Q: What is the target?

A: It is an OmpA-like peptidoglycan-associated protein from Streptomyces. The binder, a nanobody, is modelled against two of its helices and an adjoining loop and strand.

Q: Here is the target sequence: MTHELQAEVLFSRDSARLGGSARSRIASIAREIEQRAATRVRVAGFTDDLGSSTHGDVLSKQRADAVRDVLASELRPTAITVESRGFGERHPVASNATEAGRMKNRRVEISFT

And here is the starting nanobody: EVQLVESGGGLVQPGGSLRLSCAASGFDFDFFAMSWVRQAPGKGLEWIGRIKIEGSTDYNPSLKSLVTISRDNSKNTLYLQMNSLRAEDTATYYCAKKGYGPKLGFNDLDGLDYWGQGTTVTVSS

A model of the two together, with the target as the first chain:
């Protein structure tokens, strides 16, 4: 199961600070993880290709970690691990040549099995 | 730095009520579930319950009828309401928060890495 959440929904601009609307989105996903009795959760952060590759790597990791920590806090104690990783500008899902495509690439993906 | 400061403890008569507060700072309070734990003199830690980020609660079944946990995110404050207090409720009461990282632990006390100093409740005639 995979959820894609756009960075503009989750964070302040150019930041890993979570915004108010992120709370309900992350809480809903935590409930689904519990309802499905998932055993493994992965959080992946991504950026567009603007700015330096190094900045994207740091920001994407910080964003993934912020979401991971909220999920882990919401989940009941269990054998589940909630892992996170930043991918920077790697693995675009749309063209970086347009702002519309860059918005799609600026995202966090939450997957669980 | 995460800081948790409990207050509101004191002496109360059997049958009485008391509300404890926990002031939180150093983290985004409204994005983390928060727990209450107590320790009676000479006893081990007893998990009381937790409140999730949207307000739903889980309680220790043995304490469920005695306690209500609430939070006020605008004040970064966690509350524990206790009613119909008995002598066996005499304890130091702590608020606590899970640490950061990938592991959740195996029981309700596991992974609670940040604790306040505690506030003492004495139930006595």
């Amino acid at each position: 199961m995979t959820h894609e959440l756009q960075a503009e929904v989750l964070f302040s601009r150019d930041s890993a600070r979570l915004g108010g609307s992120a709370r309900s989105r992350i809480a809903s996903i935590a409930r689904e993880i519990e309802q499905r009795a998932a055993t493994r959760v992965r959080v992946a952060g991504f950026t567009d290709d603007l700015g330096s590759s190094t900045h994207g790597d740091v920001l994407s990791k910080q964003r993934a970690d912020a979401v991971r920590d909220v999920l882990a806090s919401e989940l009941r104690p269990t054998a589940i691990t909630v892992e996170s990783r930043g991918f920077g500008e790697r693995h675009p899902v749309a063209s970086n040549a347009t702002e519309a495509g860059r918005m799609k690439n600026r995202r966090v993906e939450i997957s669980f099995t | 730095e995460v800081q948790l400061v409990e207050s509101g403890g004191g002496l109360v008569q059997p049958g009485g009520s008391l509300r404890l507060s926990c002031a939180a700072s150093g983290f985004d309070f409204d994005f983390f579930a928060m727990s209450w734990v107590r320790q009676a003199p000479g006893k081990g830690l007893e998990w009381i319950g937790r409140i999730k980020i949207e307000g739903s609660t889980d309680y220790n079944p043995s304490l469920k009828s005695l306690v209500t946990i609430s939070r006020d995110n605008s004040k970064n404050t966690l509350y524990l309401q206790m009613n119909s207090l008995r002598a066996e409720d005499t304890a130091t009461y702590y608020c606590a928060k899970k640490g950061y990282g990938p592991k959740l632990g195996f029981n309700d006390l596991d992974g609670l890495d940040y604790w306040g100093q505690g506030t003492t409740v004495t139930v006595s005639s």

How are its variants judged?

A: All structures and outcomes here come from computation, with nothing measured. Each variant is built on the best design so far, the reference, and compared with it. Numbering is sequential along each chain, with no antibody scheme.

Q: In CDR1, F31 rests against target L18, G19, A22, R23 and V70. In CDR2, I53 lies on target R23, A27 and E74. Rate F31P with I53L: helps, hurts, or neutral?

A: Hurts badly, by prediction. No reliable binding pose emerges. Proline probably cannot fill the space left by the aromatic ring, though either mutation could contribute.

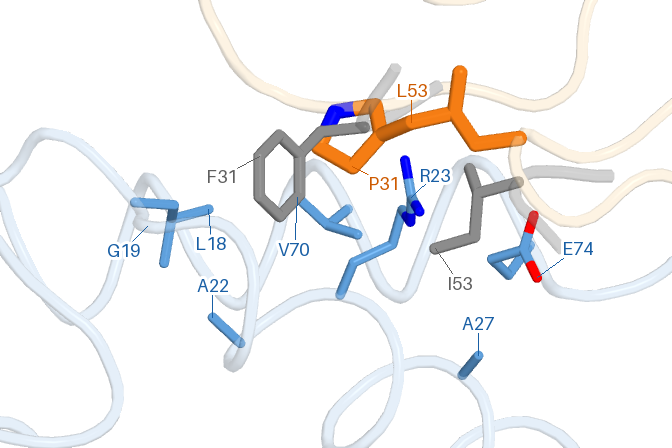
F31P and I53L are overlaid on the reference pose, with old side chains gray, new ones orange and target residues, including R23, V70 and E74, blue. These views use one predicted model apiece and draw its polar contacts as dashes; the description keeps to bonds found in a majority of the models.

Q: D30 in CDR1 forms a salt bridge with target R23, and P102 in CDR3 pairs backbones with target V82. Is D30S with P102D an improvement or a regression?

A: A predicted improvement, and the new reference. S30 hydrogen-bonds to target R23 through both backbone and side chain, while D102 grazes target R68 and V82. The serine's bonds may help, as may placing an acid near an arginine.

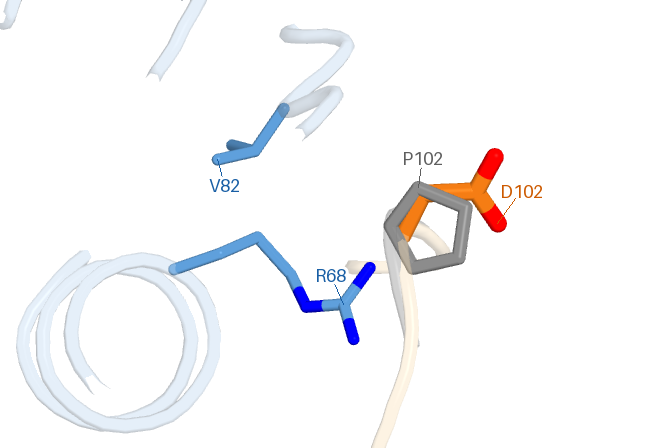
P102D is shown with target R68 and V82.

Q: R50 in CDR2 pairs with target E34, bonds to the backbone of target E74 and L75, and lies against the like-charged target R76. Y100 in CDR3 leans on target D69. What's the effect of R50Y with Y100K?

A: Negative, as modelled. Y50 keeps only the contact with target R76, while K100 touches target D69 and adds a backbone bond to target R68. Losing arginine's polar network is the likely cost.

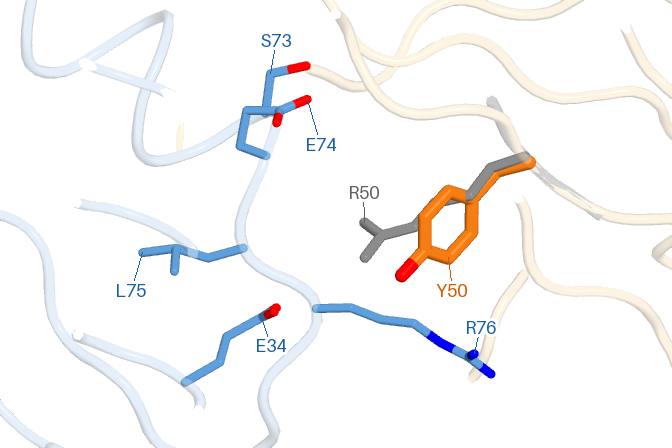
R50Y is shown with target E34, E74, L75 and R76.

Q: F31 sits in the patch around target L18 and V70, and D58 in CDR2 forms a salt bridge with target R76. Does F31Y with D58S help, hurt, or neither?

A: It is predicted to hurt greatly, leaving no dependable pose. The added hydroxyl may suit that largely nonpolar patch poorly, and serine cannot make the salt bridge.

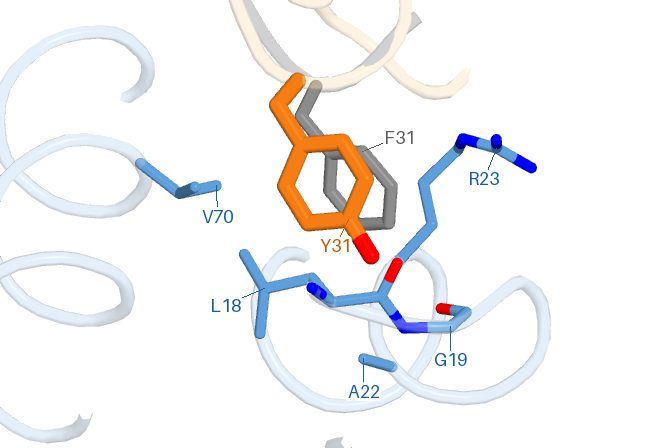
F31Y is overlaid on the reference pose beside target L18, A22, R23 and V70.

Q: K98 in CDR3 bonds to the backbone of target L75, and Y100 touches target D69. Is K98R with Y100F an improvement or a regression?

A: Neither; predicted binding is on par, so the reference stays. R98 only skims the target around L75, while F100 still meets target D69, suggesting that contact needs no hydroxyl. A new bond from binder R50 to target S73 may offset the lost one.

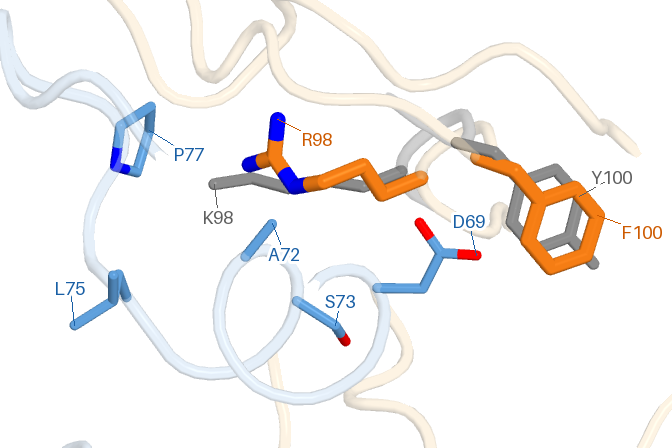
K98R and Y100F are shown with target D69, S73 and L75.

Q: S56 in CDR2 has no lasting target contact, while Y100 lies on target D69. What's the effect of S56G with Y100G?

A: Positive in the prediction, and both carry forward. G56 stays out of contact and G100 just brushes target D69. Binder G101 and L104 gain backbone bonds to target R68 and I80, although binder K52 loses its salt bridge to target E34. Glycine's flexibility may let either loop settle better.

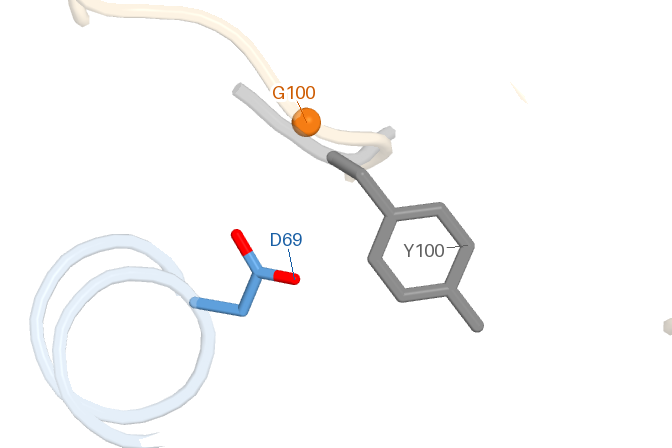
Y100G is shown with target D69.

Q: F31 contacts target L18, A22, R23 and V70. D108 in CDR3 pairs with target R76 and touches target P77. How would you rate F31M with D108N?

A: Neutral, as computed, so neither is kept. M31 covers the same residues, suggesting that a flexible hydrophobic chain can replace the ring. N108 stays on target P77, but target R76 loses its salt bridges to binder positions 58 and 108.

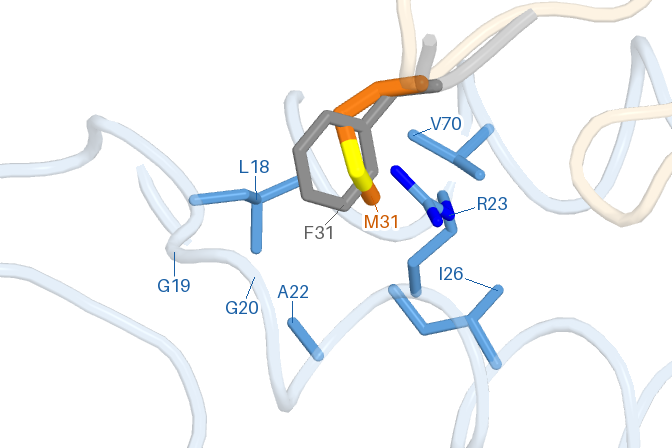
F31M is shown with target L18, A22, R23 and V70.

Q: In CDR3, G100 brushes target D69 and G105 pairs backbones with target T78. Is G100R with G105R a step forward or back?

A: Neither; it is predicted to match the reference, which stays. R105 keeps the backbone pairing and adds contacts with target A72 and P77. R100 sits near the positive target K61 and R68, so repulsion may cancel that gain.

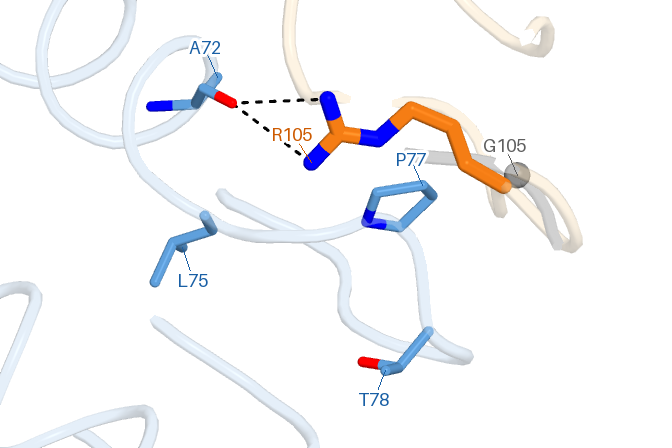
G105R is shown with target A72, P77 and T78.

Q: I53 fits against target R23, A27 and E74. D102 now has a salt bridge to target R68 and a backbone bond to target V82. What's the effect of I53Y with D102F?

A: Strongly negative, by prediction, with no trustworthy pose. Tyrosine may be too bulky between the helices, and phenylalanine gives up the charge pair.

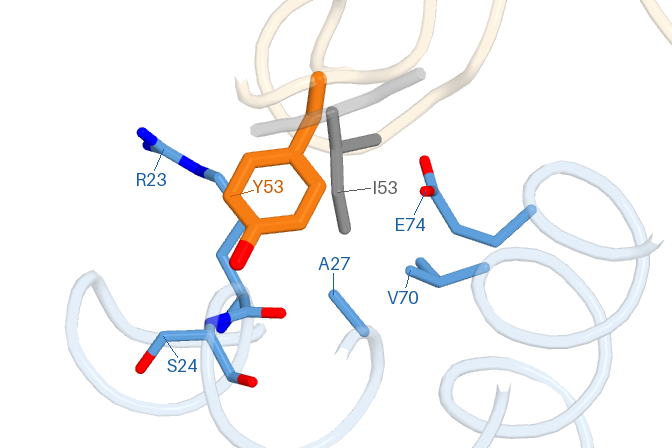
I53Y is shown with target R23, A27 and E74.

Q: S30 hydrogen-bonds to target R23. R50 bonds to the backbone of target S73 and E74 and lies against target R76. Rate S30V with R50K: helps, hurts, or neutral?

A: Neutral in the model, leaving the reference unchanged. V30 hardly reaches target R23, and some CDR3 bonds lapse. K50 bonds to the backbone of target S73, E74 and L75, so lysine seems able to stand in for arginine.

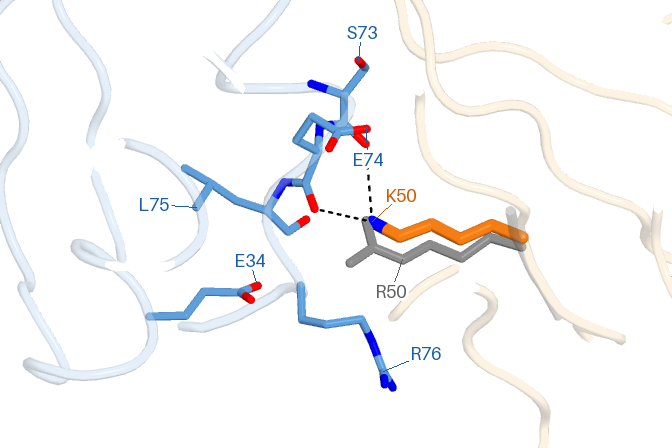
R50K is shown with target S73, E74, L75 and R76.

Q: K98 bonds to the backbone of target A72 and L75, and F106, also in CDR3, rests on target A79. Is K98E with F106D an improvement or a regression?

A: A large predicted regression, without a convincing pose. Glutamate cannot donate hydrogen bonds to backbone carbonyls and probably repels them. Aspartate also replaces a nonpolar contact with a charge.

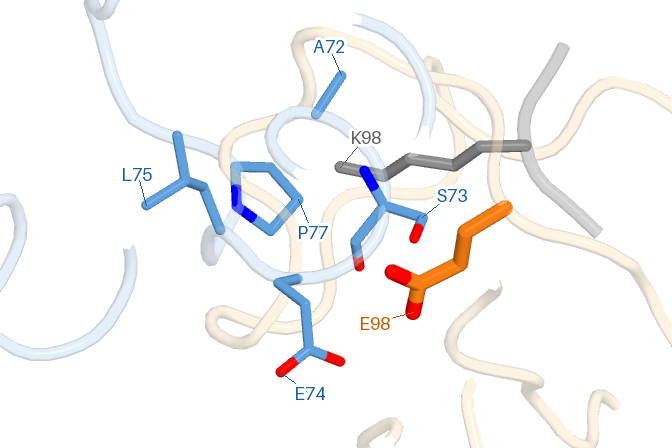
K98E is overlaid on the reference pose beside target A72, S73 and L75.

Q: K52 in CDR2 lies against target E74, and K103 in CDR3 grazes target I80 and T81. What's the effect of K52Y with K103Y?

A: Sharply negative, as computed. Y52 contacts target E74 and R76, while Y103 finds no steady partner. Binder R50 loses its bonds to target S73 and E74, so the ring at 52 may be crowding it out.

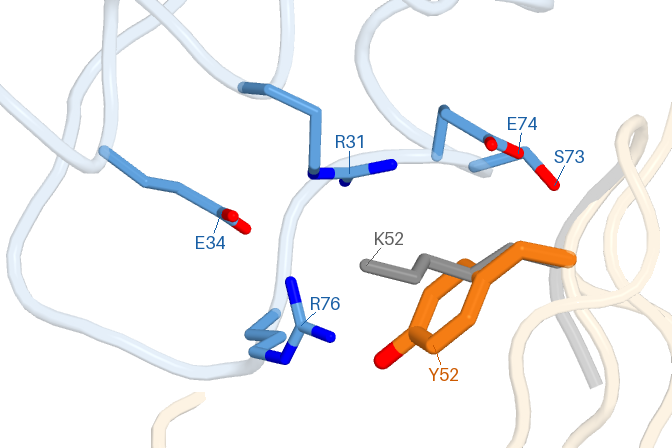
K52Y is shown with target E34, E74 and R76.

Q: S30 bonds to target R23, and D108 meets target R76 and P77. Does S30F with D108A help, hurt, or neither?

A: It hurts predicted binding severely. F30 lies on target R23 and bonds to it through the backbone. A108 gives up the salt bridge, and binder K98 loses its bond to target L75. The hold on that loop may loosen, but the variant with D108N tolerates losing the charge, so the contacts explain this only partly.

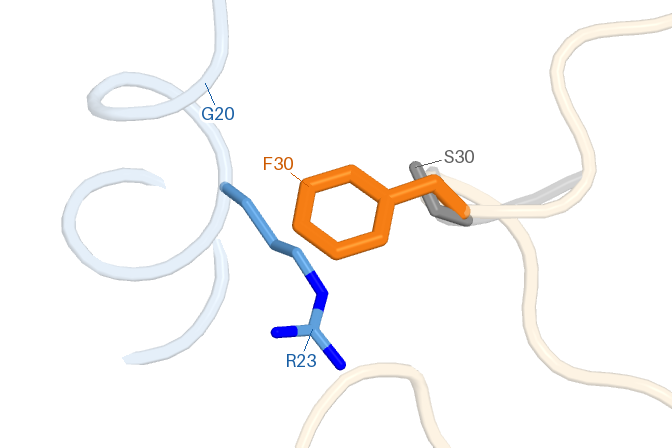
S30F is shown with target G20 and R23.

Q: K98 bonds to target A72 and L75, and G105 to target T78. Is K98W with G105N an improvement or a regression?

A: A major regression in the model. N105 preserves the backbone pairing. W98 presses on target S73 and P77 without lysine's hydrogen bonds, and binder R50 loses its bond to target S73. Packing seems a poor substitute for those bonds.

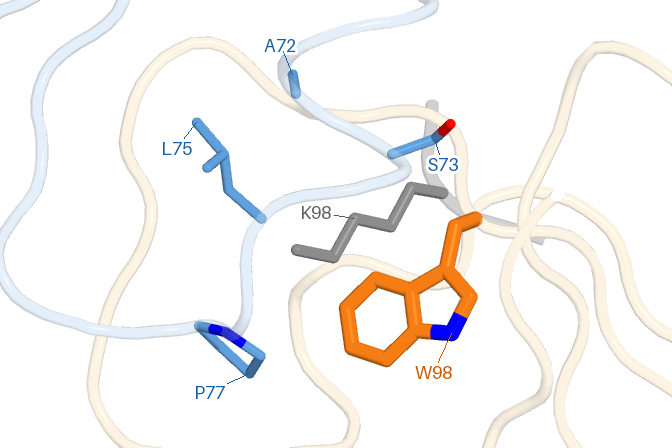
K98W is shown with target A72, S73, L75 and P77.

Q: D102 engages target R68 and V82, and F106 covers target A79. What's the effect of D102I with F106G?

A: Neutral, by prediction, so the reference holds. I102 loses the salt bridge but keeps the backbone bond to target V82, and G106 merely skims target P77. Neither old side chain appears essential.

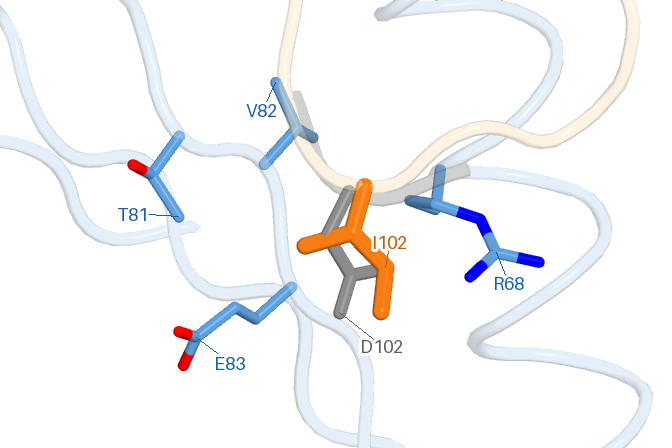
D102I is shown with target R68, V82 and E83.

Q: I53 contacts target R23, A27 and E74, and the backbone of G101 in CDR3 bonds to target R68. How would you rate I53L with G101A?

A: It hurts, as modelled. L53 retains the same contacts, while A101 loses the bond and only brushes target A72. The loop may need glycine's freedom there, though leucine's different shape could also matter.

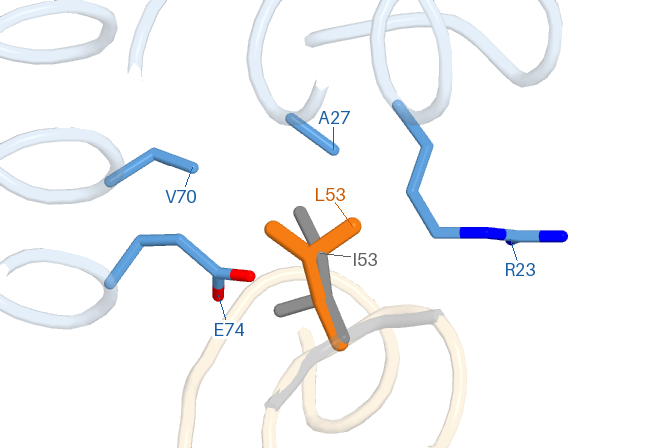
I53L is shown with target R23, A27 and E74.

Q: G100 lightly touches target D69, and G105 pairs backbones with target T78. Is G100Y with G105M an improvement or a regression?

A: A predicted improvement, which becomes the reference. Y100 rests on target D69 again. M105 nestles against target A72, P77 and I80 and pairs backbones with that isoleucine. Binder D102 and K103 gain bonds to the backbone of target S84 and V82. Methionine plausibly anchors CDR3 along the strand, though the returning tyrosine may contribute.

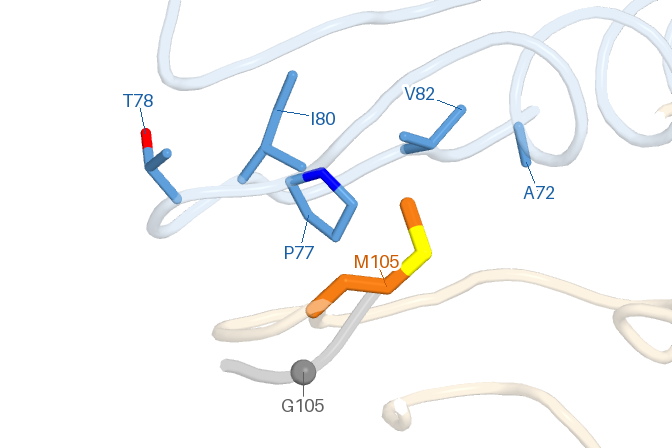
G105M is shown with target A72, P77, T78 and I80.

Q: Which design is best overall?

A: That one, carrying D30S, S56G, P102D and G105M, with tyrosine back at 100. It is predicted to bind far better than the start, and its interface is modelled with confidence.

Its sequence is: EVQLVESGGGLVQPGGSLRLSCAASGFDFSFFAMSWVRQAPGKGLEWIGRIKIEGGTDYNPSLKSLVTISRDNSKNTLYLQMNSLRAEDTATYYCAKKGYGDKLMFNDLDGLDYWGQGTTVTVSS

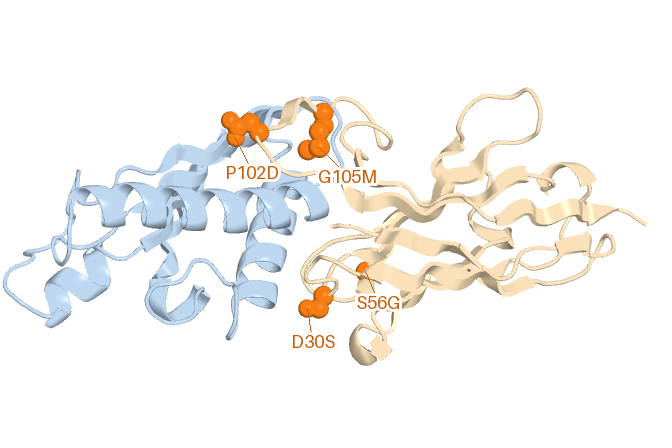
The final complex shows the target in pale blue and the binder in pale orange, with side chains that differ from the start as orange spheres.

Q: What does this target want from a binder?

A: Mutations come in pairs here, so preferences at single positions are inferred. Against the helices, the predictions favor phenylalanine or methionine at binder position 31, isoleucine at 53, and a small residue such as serine at 30. For the exposed backbone from target A72 to L75, they favor positive hydrogen-bond donors, lysine or arginine, at binder 50 and 98. Along the strand, they favor CDR3 backbone pairing, with glycine at 101 and methionine at 105, while 100, 102 and 106 are more forgiving.

They disfavor variants with proline or tyrosine at 31, aromatic rings at 30, 50, 52 or 53, and glutamate or tryptophan at 98.